# Reading a minibinder's interface with a DsrE/DsrF-like protein

The starting design is an 89-residue helical minibinder that lies across a loop and several helices of its target, a DsrE/DsrF-like family protein from Halobacteriales.

Target sequence: MGLLDSLFKDGGTPTEDGTESDDGTTGGRAPTAEGGTGTKYAILMNAGPDDFAAAGNGFQYAIELDDAGYEVDVFLDGVATKWPAEFADDPGRPFSRNWTLIEQRDLLAGACGYCANAFDSQAACEASGVTLLSDSDEHAPAVAQLADEGYEILTI

Starting design: GLSPIQRYLFKLAEEAGLSPQAKIYLYYWLMDMRVRTPRDLVEVSWEQVEAFFNWLRKAGGPSEEEIRRIDEFRERVKELYDEIEEALQ

This is the structural model for those sequences.
Amino acid sequence: MGLLDSLFKDGGTPTEDGTESDDGTTGGRAPTAEGGTGTKYAILMNAGPDDFAAAGNGFQYAIELDDAGYEVDVFLDGVATKWPAEFADDPGRPFSRNWTLIEQRDLLAGACGYCANAFDSQAACEASGVTLLSDSDEHAPAVAQLADEGYEILTI
Amino acid sequence: GLSPIQRYLFKLAEEAGLSPQAKIYLYYWLMDMRVRTPRDLVEVSWEQVEAFFNWLRKAGGPSEEEIRRIDEFRERVKELYDEIEEALQ
């Protein structure tokens, strides 16, 4: 058996539980109670480049929720305001595909102006077309306002 | 679980002597790019695979020796990519 033949064998690991379910359940991708109707999510990203795995999860959550039909808005706060520069400088880095999808789907609401300034990220946010949600002397988003607008808030 | 192509890529990374951190970066890149089959790898395009390697050479301030190991791994991945691409013609 040649190398390529072994690589083209489908099925992943044999320890999967027979996940090609045909019973109409899509492995939890379908909304369970309020999918796409009235429920909206704010993903408050605080995880920056040094918290690599957490940040990756946050980007994945945005895509999963959008795929399921929920309204999703991603906010960059704290050191997560460094992400526009990271992706602009290195489009091949991990999470670049999900970042591109977030941009293409218009899910990125913006970045905290205070934090972007504090972490020298203001220029990169602007160059990348990321909205600064506040002046450099004010934090954003206003979390209580998000709650008042009916967001389910996920802090990453 | 890892797919056969993913396991083989990690075998190549181990043979090249990549650091544990570089292998973690490879893992998350494969998940982000949704590479689970040989066709998936080619569909990423070589341009995107090359961009990952350009980033990997800088990530975490690798030593000159670590960069040489990354470049060795890249050469093995290029050979694999070309073989898969030819097989899919």

Every structure and binding effect here is computed, not measured.

The binder's helix 1 rests against target L3 and L7. Helix 2 runs from target F52 and A53 to the stretch from P94 to N98, while helix 4 meets the target's loop at D90, R93 and P94. Each trial makes substitutions in the parent, meaning the best design so far.

## Helices 2 and 4 around the target's loop

Problem 1. Suppose the binder carries Y8R+W55Y. Is it predicted to become a poorer binder?

Solution. No, a better one, and it becomes the parent. Y55 keeps tryptophan's packing against target D90, R93 and P94 and adds a hydrogen bond to R93. R8 gives up tyrosine's contacts with target L3 and L7. The new bond plausibly helps, though neither substitution is tested alone.

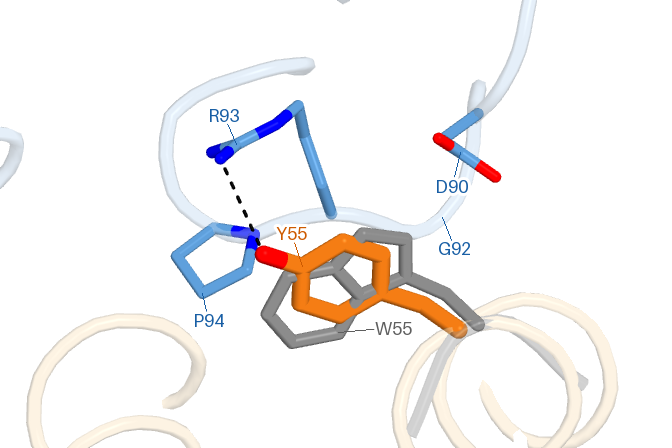
W55Y beside target D90, G92, R93 and P94, with the old side chain gray, the new one orange and target residues blue. Dashes in these pictures mark polar contacts in a single prediction; the text follows the consensus of the predictions, so the two can differ.

Problem 2. Label D32N+R36N as a gain, a loss or neutral for predicted binding.

Solution. A loss. Binder D32 hydrogen-bonds to the backbone of target F95, S96, R97 and N98. Asparagine keeps the backbone bonds to F95 and R97 and still bonds to N98, but loses S96. A carboxylate probably suits these backbone amides better. Position 36 makes no steady contact in either form.

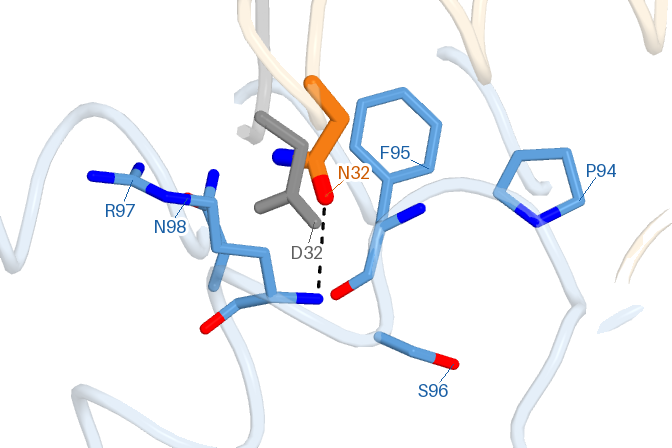
D32N against the target stretch from P94 to N98.

Problem 3. Is I24M+K58Y modelled as a stronger binder than the parent, or a weaker one?

Solution. A much weaker one. Methionine touches target F52 as isoleucine does, but Y58 replaces a salt bridge to target D90 with a hydrogen bond. Binder Y25 and Y28 also lose target P94, and Y55 loses its bond to R93. Removing the charge pair may loosen the grip on this loop.

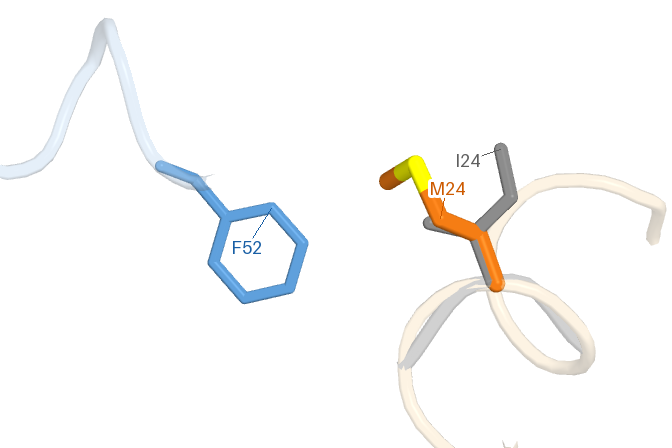
I24M next to target F52.

Problem 4. Is Y27W+A51H expected to enhance affinity or reduce it?

Solution. It is expected to reduce it sharply. Position 27 has no steady contact before or after. A51 only grazes target G92, whereas histidine leans on P91, and binder Y55 now reaches G92. These added contacts do not explain the drop.

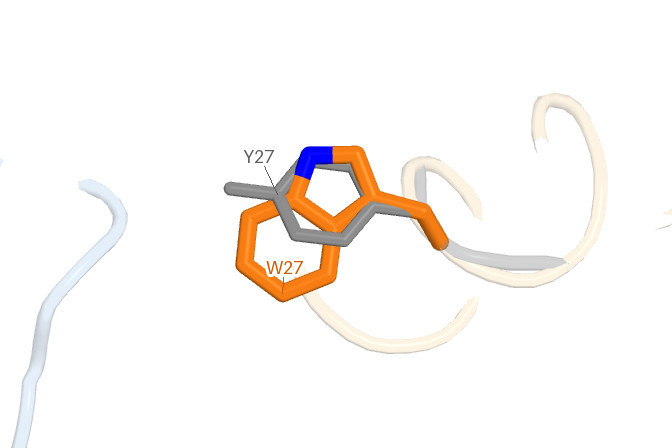
Y27W, with no target residue close enough to draw.

Problem 5. After K23E, does predicted binding go down?

Solution. No, it stays level, and the parent is kept. Neither side chain engages the target from this spot on helix 2, which probably explains why reversing the charge is tolerated.

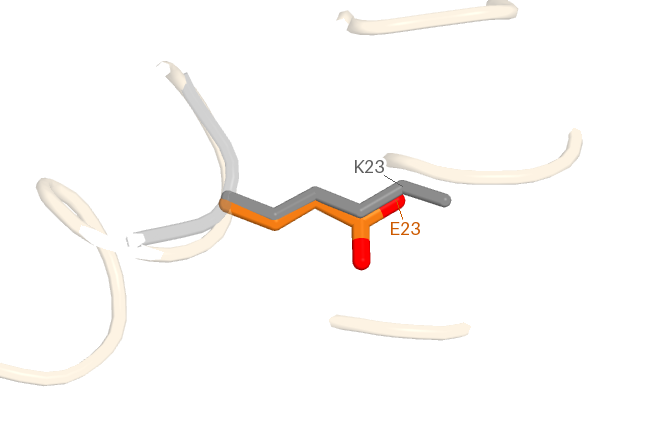
K23E, with no target residue within drawing range.

Problem 6. Suppose D32F is present. Would the modelled binder be poorer?

Solution. Yes, far poorer, and it can no longer be placed reliably on the target. Phenylalanine is bulky and cannot accept the hydrogen bonds that aspartate takes from the target's backbone, so this lone substitution likely removes an anchor.

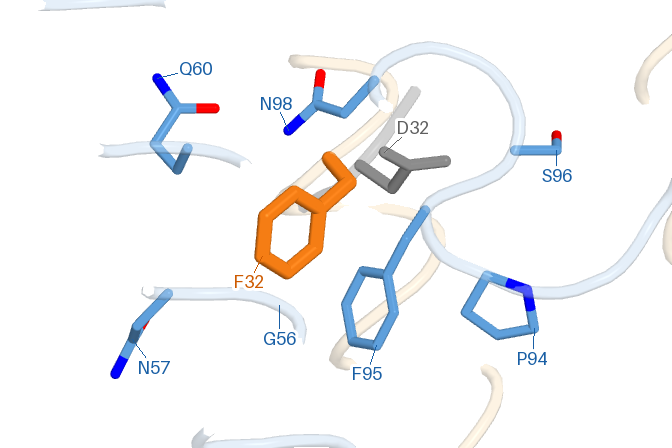
D32F among target G56, N57, Q60, P94, F95, S96 and N98.

Problem 7. Is R7M+Y55K+K58R a predicted gain, a loss or neutral?

Solution. A large loss, with no dependable bound arrangement. In the parent, R7 makes no steady contact, while Y55 and K58 hold the target's loop. Lysine at 55 removes a ring and could put positive charge near target R93, a plausible but unisolated cause.

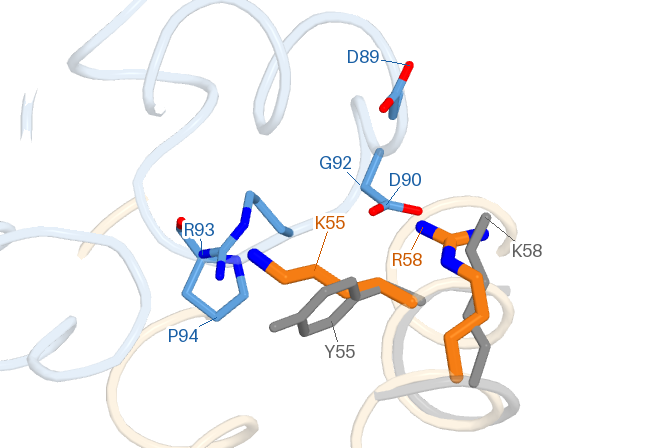
Y55K+K58R overlaid on the parent's pose, near target D89, D90, G92, R93 and P94.

Problem 8. Which better describes F10L+K23Q+F52L in the prediction, stronger than the parent or weaker?

Solution. Much weaker. Positions 10 and 23 remain without steady contacts, binder residue 52 still only brushes target G92, and binder I84 gains target L4. The contacts offer no explanation, though the lost phenylalanines might support the binder's own fold.

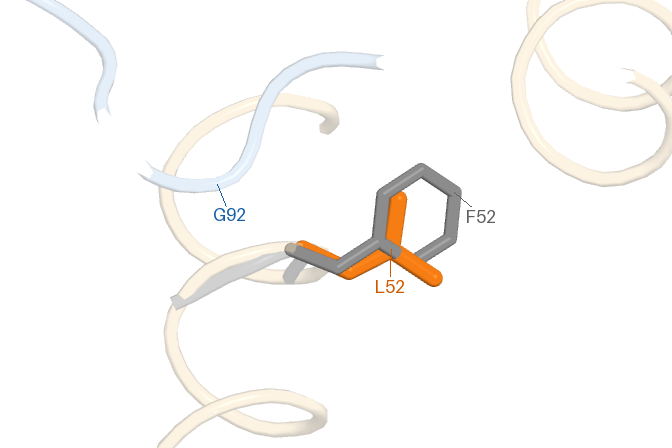
Binder F52L beside target G92.

## The end of helix 2 and the adjoining loop

Problem 9. Should we expect M33Q to raise affinity or lower it?

Solution. It is expected to raise it, and Q33 joins the parent. Both side chains lie against target R97. A polar amide may be a better neighbor for that charged arginine than methionine is, although no new hydrogen bond appears.

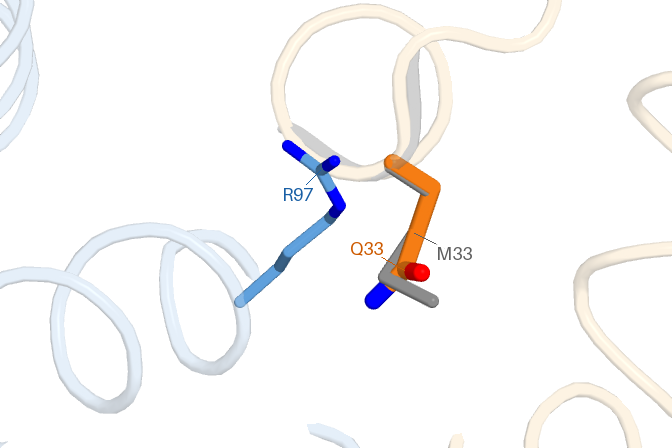
M33Q alongside target R97.

Problem 10. Does computed binding fall with T37S?

Solution. No, it holds about steady, and T37 stays. This loop position has no lasting contact with the target either way, so threonine's extra methyl group seems dispensable.

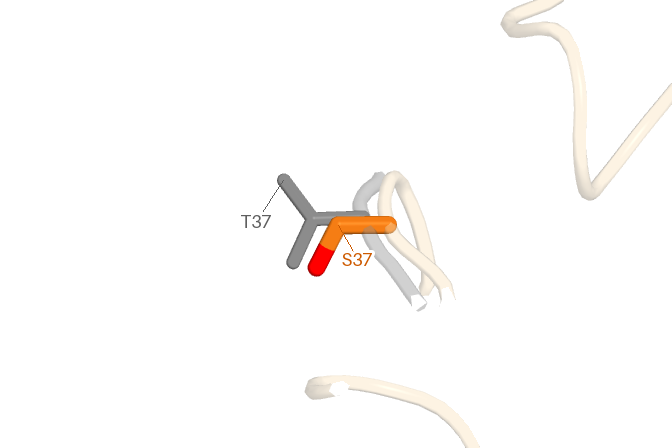
T37S, with no target residue near enough to show.

Problem 11. Suppose the parent takes on I5L+R8I+Q33D. Would predicted binding be poorer?

Solution. Yes, far poorer. The binder shifts, and D33, where glutamine simply rests on target R97, now bonds to the backbone from F95 to N98. Binder D32 loses its bonds to F95, S96 and R97, while positions 5 and 8 both leave target L7. The second aspartate may compete for the same site and pull the binder out of register.

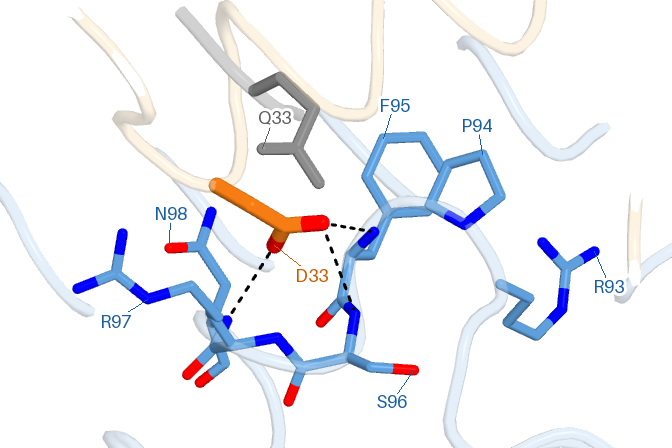
Q33D by the target stretch from R93 to N98.

Problem 12. Classify F10Q+R36N+A51L as a gain, a loss or neutral for modelled binding.

Solution. A gain, and all three substitutions carry forward. N36 reaches target P14, where arginine has no steady partner. L51 skims target P91 as well as G92, and position 10 stays out of contact. The P14 contact may help, but R36N does not make it in trial 2, so credit remains unassigned.

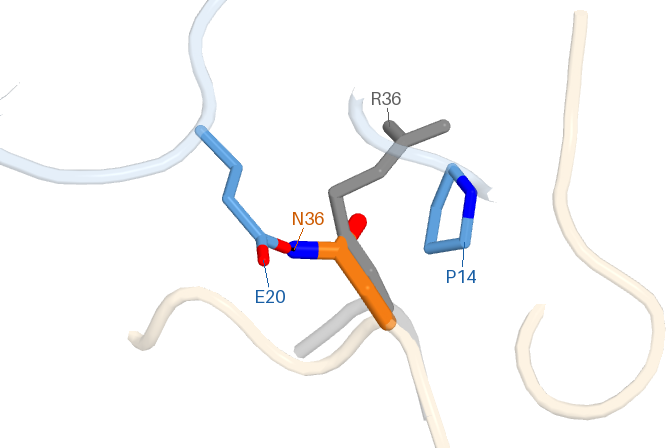
R36N near target P14 and E20.

## Helices 1 and 4 on the flanks

Problem 13. Does Y55G give a stronger predicted binder than the parent, or a weaker one?

Solution. A far weaker one. Glycine hardly reaches target D90 and loses tyrosine's contacts with R93 and P94. Binder K58 trades its D90 salt bridge for a bond to the backbone of target D89, and I24 leaves target F52. The ring apparently steadies the wider interface, and glycine may also weaken the helix.

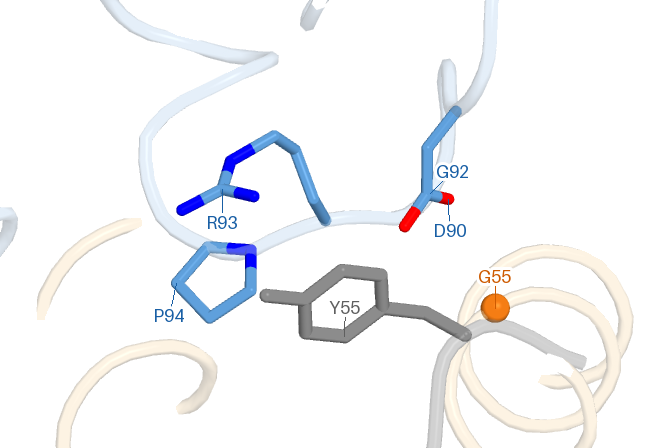
Y55G facing target D90, G92, R93 and P94.

Problem 14. Is I5L+F52W expected to be affinity-enhancing or affinity-reducing?

Solution. It is expected to be strongly reducing. Leucine only grazes target L7, against which isoleucine packs. Binder residue 52 remains marginal at target G92, and K58 loses its packing against D90. These modest changes do not fully account for so large a fall.

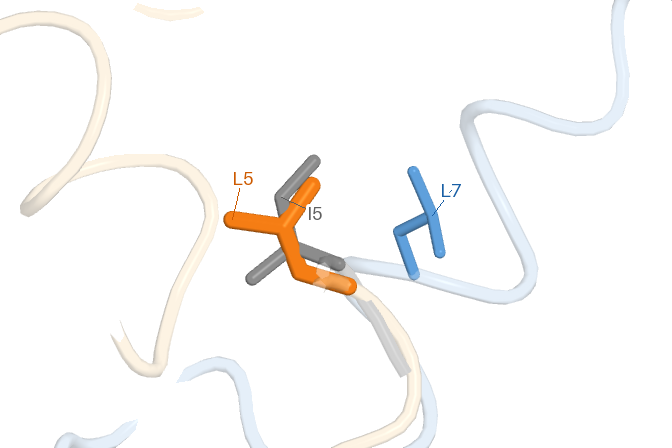
I5L beside target L7.

Problem 15. Imagine R8V+D32S+F52Y in place. Is the predicted binder poorer?

Solution. Yes, by a wide margin, and its placement becomes uncertain. In the parent, R8 touches target L3 and L7, and binder F52 brushes G92. Serine, short and uncharged, probably cannot reproduce D32's bonds to the target backbone, though the other substitutions may contribute.

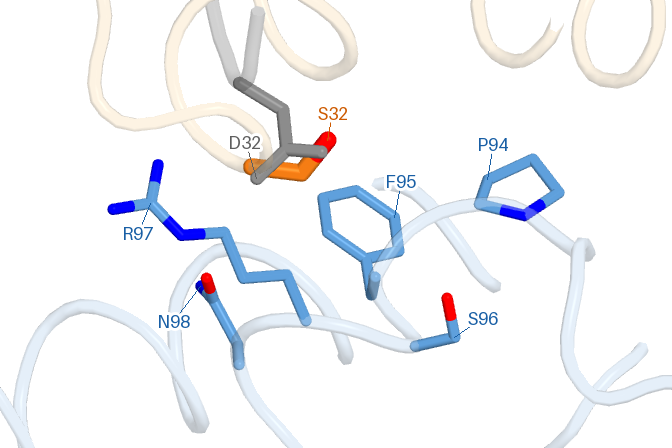
D32S next to target P94 through N98.

Problem 16. Label R8E as a computed gain, a loss or neutral.

Solution. Neutral, so R8 stays. Glutamate lies against target L3 and L7 as arginine does, although binder I5 loses L7. The leucines presumably meet the side chain's hydrocarbon stem, making its charge unimportant.

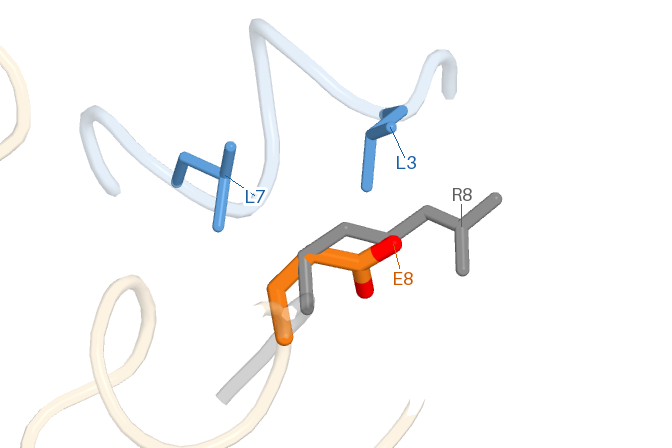
R8E against target L3 and L7.

Problem 17. Is P4N predicted to bind more strongly than the parent, or more weakly?

Solution. Neither, and the parent stands. Proline touches target L7 and D10. Asparagine keeps L7, loses D10 and hydrogen-bonds to the backbone of target S6 and K9. Those bonds may merely offset the lost packing and displaced water.

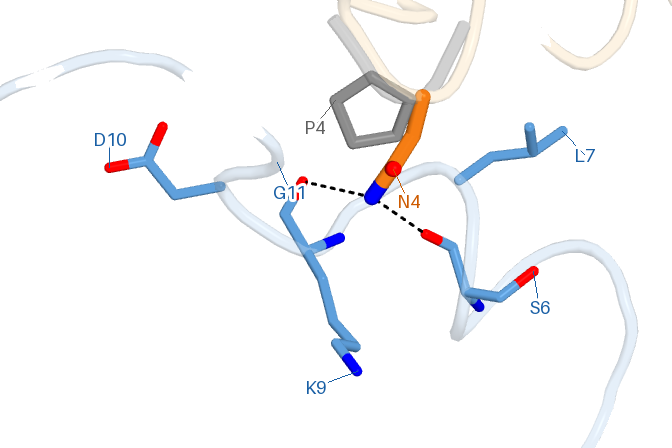
P4N among target S6, L7, K9, D10 and G11.

Problem 18. With Y25R+F52Y+Y55L, does predicted binding go down?

Solution. Yes, steeply, and no trustworthy pose emerges. The parent's Y25 sits against target F52 and P94, its Y55 holds the loop, and its own F52 scarcely meets G92. Losing both tyrosines around target P94 is a likely cause, though the effects cannot be separated.

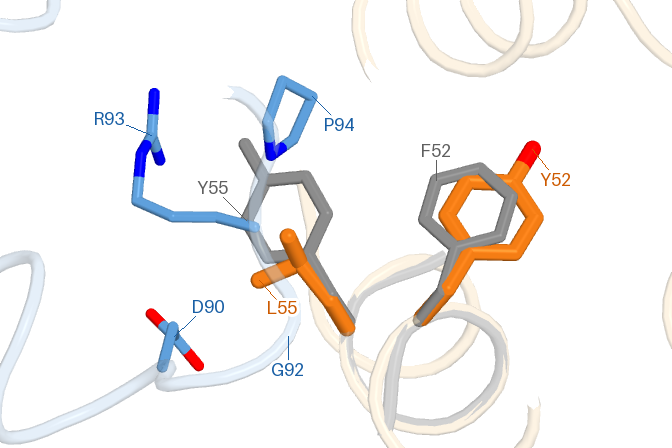
Binder F52Y+Y55L overlaid on the parent's pose, near target D90, G92, R93 and P94.

## The interface as a whole

The best design comes from trial 12 and carries Y8R+F10Q+M33Q+R36N+A51L+W55Y. It is predicted to bind far better than the start, with a confidently modelled interface.

Final design: GLSPIQRRLQKLAEEAGLSPQAKIYLYYWLMDQRVNTPRDLVEVSWEQVELFFNYLRKAGGPSEEEIRRIDEFRERVKELYDEIEEALQ

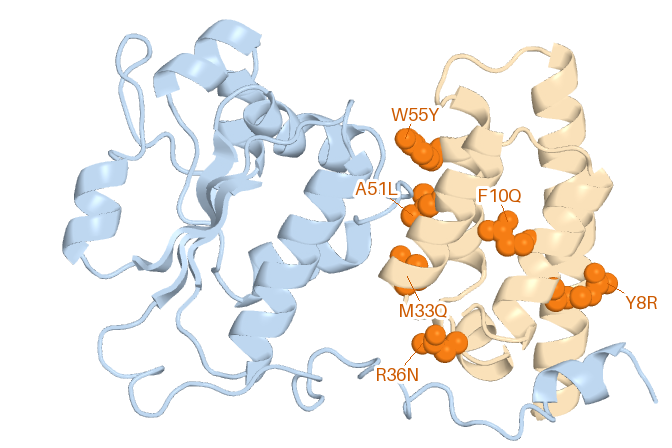
The final complex, with the target pale blue, the binder pale orange and side chains that differ from the start as orange spheres.

The predictions favor a binder with aspartate at 32, facing the target backbone from F95 to N98, and tyrosine at 55, packing on the loop and bonding to target R93. They prefer glutamine to methionine at 33, beside target R97. Less directly, they support lysine at 58 opposite target D90, aromatic rings on helix 2 against target F52 and P94, and isoleucine at 5 against target L7.

Binder positions 4, 8, 23 and 37 tolerate the single substitutions tried. The predictions argue against replacing D32, adding a second aspartate beside it or removing the ring at 55. Binder F52 is also best left alone, since every variant that changes it fares far worse, though always alongside other substitutions.